# Reshaping a minibinder for a CBS domain-containing protein

The target is a CBS domain-containing protein from Thalassiosirophycidae, or possibly one domain of it: MLVSGFMIPYDKVLKCEASSTVDEVLNLMTDWKVSCLVIVLDNKPTGIITKTDMCWCYRNKVPLDSQVGDIMPWTAGIKKVGCNVDRDSAAKFFEKNKVHHAVVVDDHDAPVGLISAMDIATEVAKDARAWPWNRSETGRVVPIH

The starting binder has 78 residues: SELERLMREVEREAPPRDRRETEKFARRFRELLRRVEAGEGAARELNELISEMLAFYYGNPEVFRIVLRMKPALRAMQ

The target site comprises helical residues Trp56, Asn60, Asp70, Ile71, Pro73 and Trp74, plus a loop running from Lys61 to Gln67. The binder meets it with helix 3, helix 4 and the loop between them. All structures and outcomes here are computed predictions, unverified by measurement.

## Helix 4 and its neighbors

The first change to the binder is F64L+R65N+L68K, and the predicted outcome is a steep decline in binding. Originally, Phe64 lies against target Trp56 and Trp74, Arg65 hydrogen-bonds to the target's Asn60 backbone, and Leu68 contacts target Asp70 and Ile71. The variant cannot be placed reliably, perhaps because it loses aromatic surface, reach and nonpolar packing together.

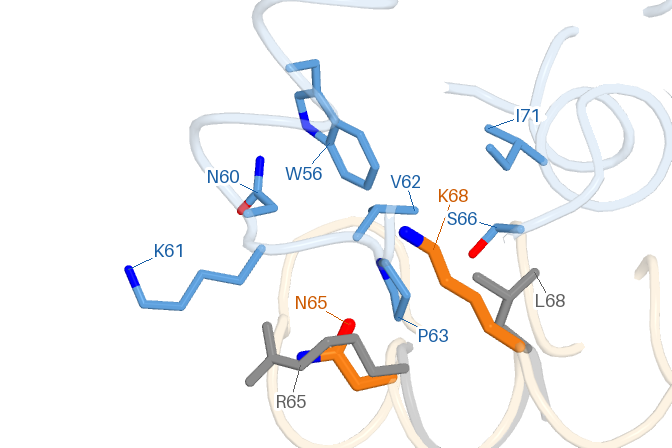
L68K and R65N overlaid on the earlier pose near target Asn60, Lys61 and Ile71, with old side chains gray, new ones orange and target residues blue. Each close-up shows one of several predicted models, with close polar atoms joined by dashes; the description keeps to bonds found in a majority of the models.

S51R+F64N is predicted to destabilize the complex severely. In helix 3, a long, charged arginine replaces the small serine touching target Pro73, while polar asparagine replaces the ring contacting the target's tryptophans. Either could be responsible, and no dependable pose emerges.

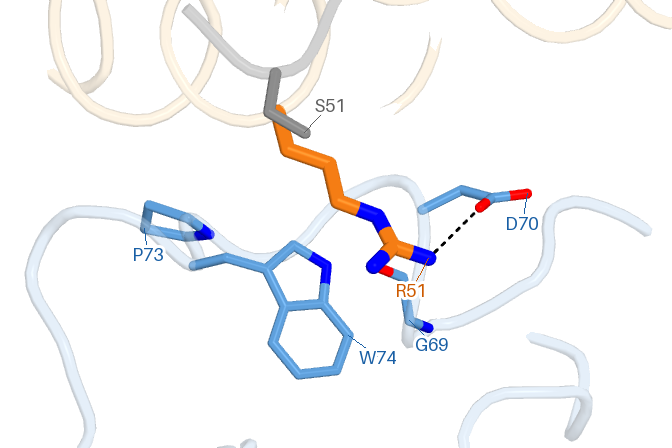
S51R beside target Asp70, Pro73 and Trp74.

Introduced into the running best, L54V+F64W produces a large predicted loss in binding, with no clear placement. Leu54 of helix 3 only grazes target Asp70 and Pro73. Valine is shorter and less suited to helices, while tryptophan may crowd the target's rings.

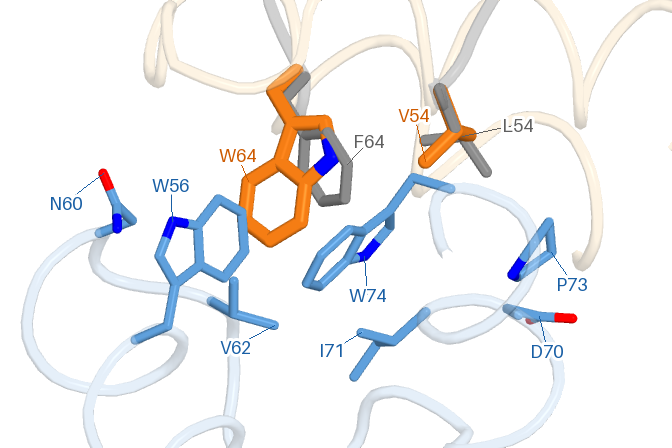
F64W and L54V overlaid on the earlier pose near target Trp56, Pro73 and Trp74.

What P61Q+K71Y produces is much weaker predicted binding and an uncertain pose. Binder Pro61 rests on target Asn60, and binder Lys71 on target Asp70. The variant gives up both a rigid residue early in helix 4 and a positive charge beside an acid.

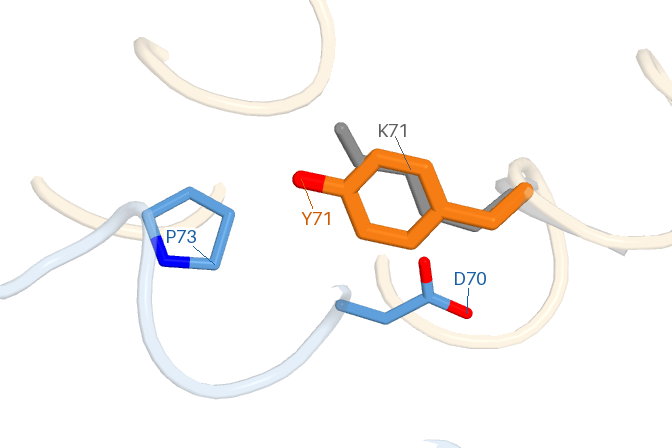
K71Y overlaid on the earlier pose near target Asp70 and Pro73.

## The loop facing target Trp56

With L54M+Y58K+V67A, predicted binding is about the same. The loop's Tyr58 hydrogen-bonds to target Trp56 and touches both tryptophans, whereas lysine keeps only the Trp56 packing. Met54 merely brushes the target, and binder position 67 has no lasting contact either way. The tyrosine's hydrogen bond thus appears dispensable.

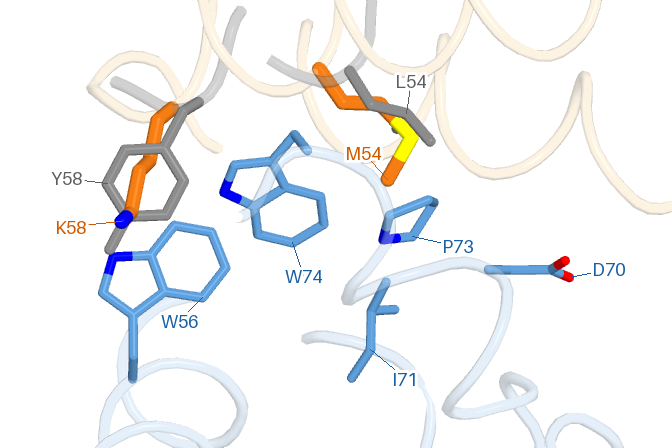
Y58K and L54M near target Trp56, Ile71 and Trp74.

R35A+N47D+Y58R stabilizes the modelled complex and becomes the running best. Arg58 also keeps only the packing on target Trp56, but its flat, positive tip may suit an aromatic ring. Binder positions 35 and 47, in helices 2 and 3, make no persistent target contact before or after, though indirect contributions remain possible.

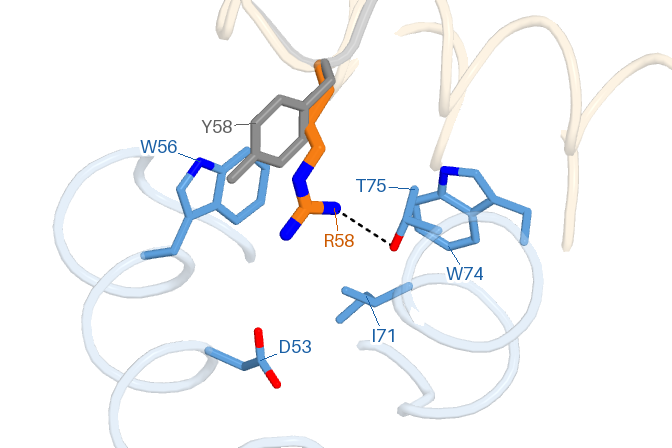
Y58R near target Asp53, Trp56 and Trp74.

Introduced into this new running best, R58K+R65H produces a large predicted loss. Lys58 touches both target tryptophans, and His65 retains arginine's hydrogen bond to the target's Asn60 backbone and its packing on target Lys61. Binder Pro61 loses contact with target Asn60, but otherwise the contacts explain little.

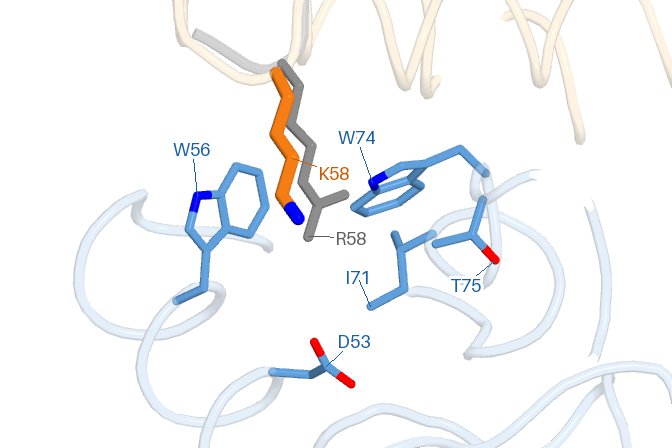
R58K near target Asp53, Trp56 and Trp74.

What L54M+R58K produces is weaker predicted binding. Met54 now reaches target Ile71 and Trp74, where leucine only skimmed Asp70, and Lys58 adds Trp74 to its Trp56 contact. Extra contact evidently need not help, and lysine may be an imperfect substitute for arginine's flat tip.

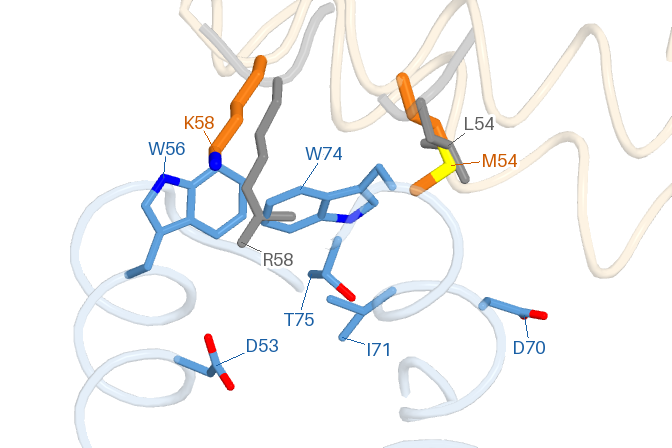
R58K and L54M near target Trp56, Ile71 and Trp74.

The next change is L54M+R65H, and predicted binding declines sharply. Met54 settles against target Ile71, and His65 hydrogen-bonds to the backbones of both target Asn60 and Lys61. These contacts do not explain the drop. Both histidine variants fare worse than L54M+R58K, suggesting that arginine's length or charge matters at position 65.

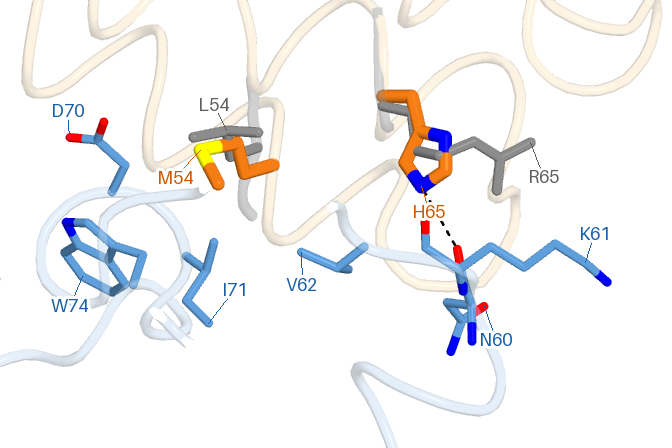
R65H and L54M near target Asn60, Lys61 and Ile71.

L54M+A55R+R58K destabilizes the modelled complex. In helix 3, Ala55 sits against target Trp74, while arginine only grazes it and Pro73. Met54 moves onto target Pro73, and Lys58 again touches both tryptophans. The other two replacements already do poorly as a pair, so this says little about Arg55.

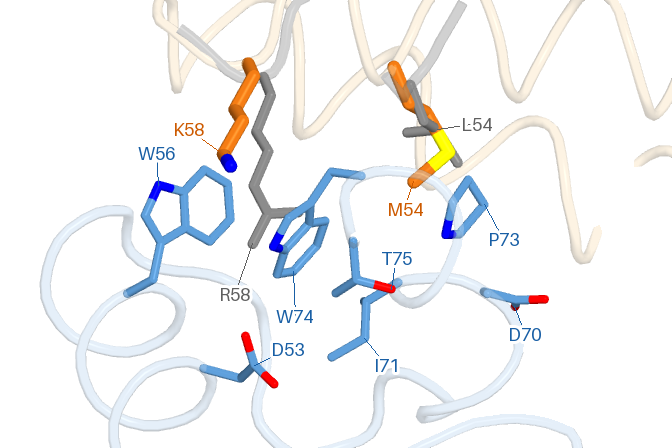
R58K and L54M near target Trp56, Pro73 and Trp74.

## Across the helical face

Introduced into the running best, P61E+F64L+K71L produces a heavy predicted loss and no trustworthy pose. It removes the proline on target Asn60, the ring against the target's tryptophans and the positive charge beside target Asp70. Their individual costs cannot be separated.

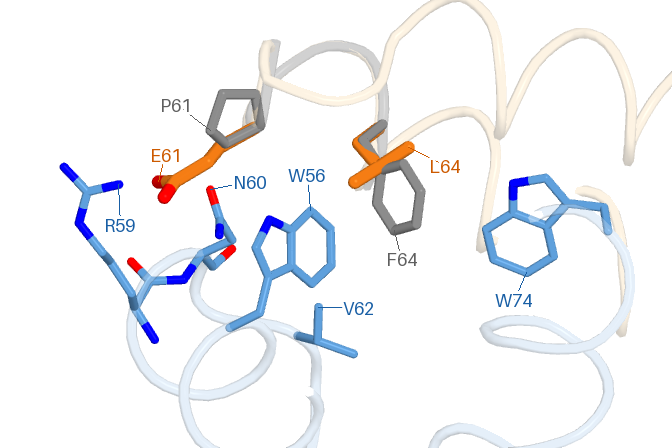
F64L and P61E overlaid on the earlier pose near target Trp56, Asn60 and Trp74.

What S51N+R58Q produces is weaker predicted binding. Ser51 touches target Trp74 in the running best, while asparagine touches Pro73 instead. Neutral Gln58 leaves target Trp56 for Trp74, possibly sacrificing an attraction between a positive charge and an aromatic ring.

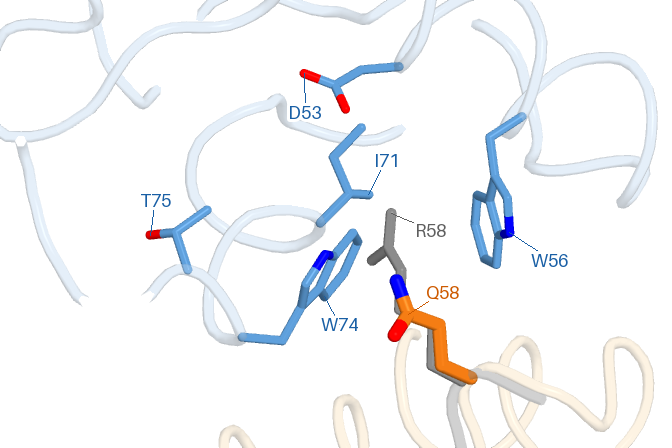
R58Q near target Asp53, Trp56 and Trp74.

For L54H+A55T+K71A, the predicted outcome is a steep decline, with the pose unresolved. Two nonpolar binder residues, near target Asp70 and Trp74, become more polar, and the lysine on target Asp70 is cut short. All three variants that replace binder Lys71 fare badly, though none replaces it alone.

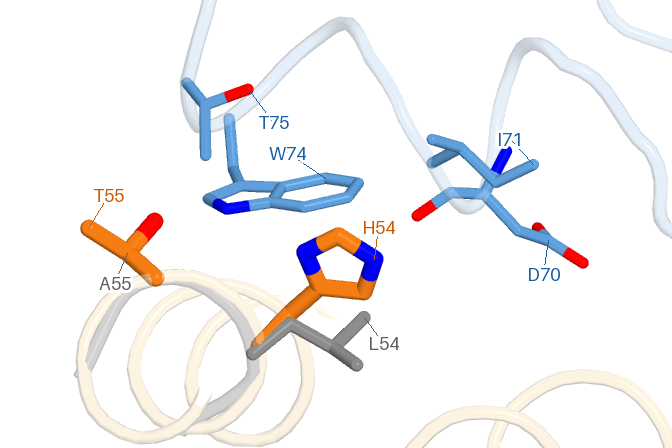
L54H and A55T overlaid on the earlier pose near target Asp70, Ile71 and Trp74.

S51N+R58Y+P61G is predicted to destabilize the complex. Tyr58 recovers its hydrogen bond to target Trp56 and its packing on both tryptophans. However, position 51 again shifts from target Trp74 to Pro73, and flexible Gly61 scarcely reaches target Asn60. Restoring the original loop contacts is not enough in this setting.

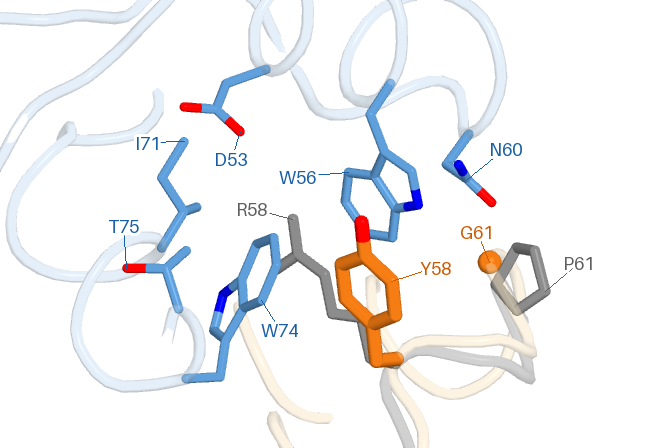
R58Y and P61G near target Trp56, Asn60 and Trp74.

## Around target Trp74 and Asp70

Introduced into the running best, A55R+F64A produces a predicted gain in binding, and both replacements are carried forward. Position 55 moves from target Trp74 to Pro73, and Ala64 gives up target Trp56 while keeping Trp74. That tryptophan gains packing from binder Leu68, a hydrogen bond with binder Leu54's backbone, and another from its own backbone to binder Arg58.

Removing the phenyl ring plausibly lets target Trp74 nestle closer to the binder. Leucine and asparagine at position 64 may have freed too little room, or been undone by their accompanying replacements. Neither Ala64 nor Arg55 is tested alone, so the credit belongs to the pair.

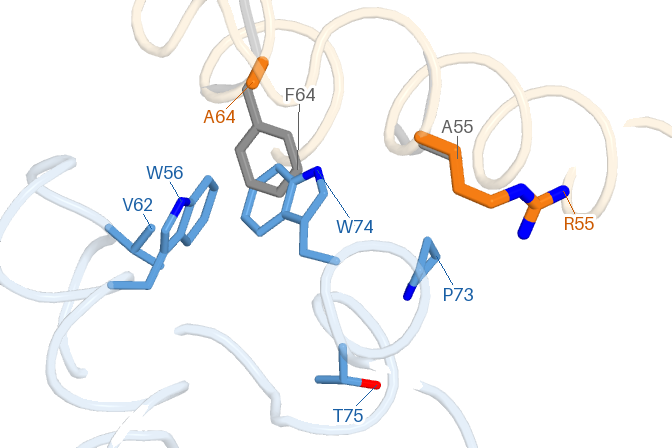
F64A and A55R near target Trp56, Pro73 and Trp74.

What R55L+L68P+R75M produces is far weaker predicted binding, without a credible pose. Proline probably disrupts helix 4 where Leu68 covers target Asp70, Ile71 and Trp74. Methionine cannot maintain Arg75's salt bridge to target Asp70, and leucine replaces the arginine resting on target Pro73.

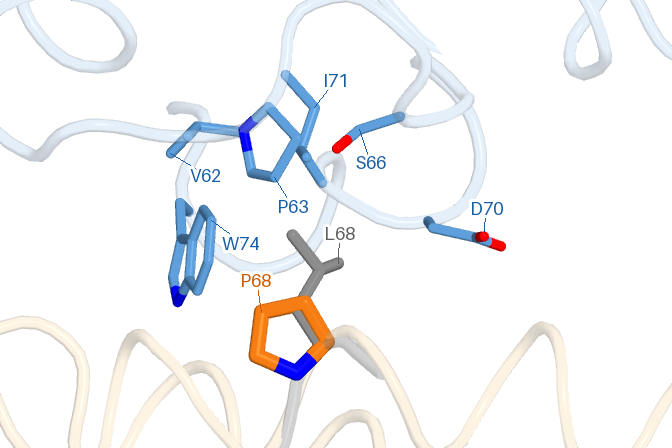
L68P overlaid on the earlier pose near target Asp70, Ile71 and Trp74.

## What the target wants

The best design overall carries R35A+N47D+A55R+Y58R+F64A and is predicted to bind far better than the start, with a confidently modelled interface: SELERLMREVEREAPPRDRRETEKFARRFRELLRAVEAGEGAARELDELISEMLRFYRGNPEVARIVLRMKPALRAMQ

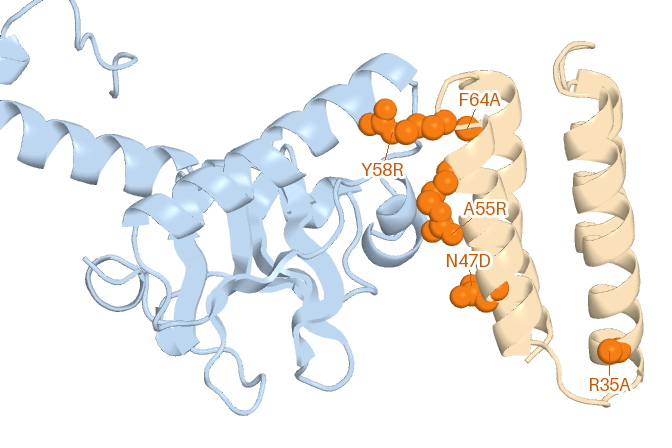
The final complex, with the target pale blue, the binder pale orange and side chains that differ from the start as orange spheres.

The predictions favor a binder that surrounds target Trp74, using nonpolar Leu54 and Leu68, a small Ala64 paired with Arg55, and an Arg58 that also lies against target Trp56. Binder Ser51 and Arg55 cover target Pro73. At one edge, rigid Pro61 and long Arg65 hold target Asn60, with the arginine bonding to its backbone. At the other, positively charged Lys71 and Arg75 meet target Asp70.

They disfavor variants that put histidine at binder position 65, proline or lysine at 68, or leucine, asparagine or tryptophan at 64. The same goes for replacing Pro61 or Arg58, or removing the positive charges facing target Asp70. Because every variant combines replacements, these preferences are inferences, and an added contact alone is no guarantee of better predicted binding.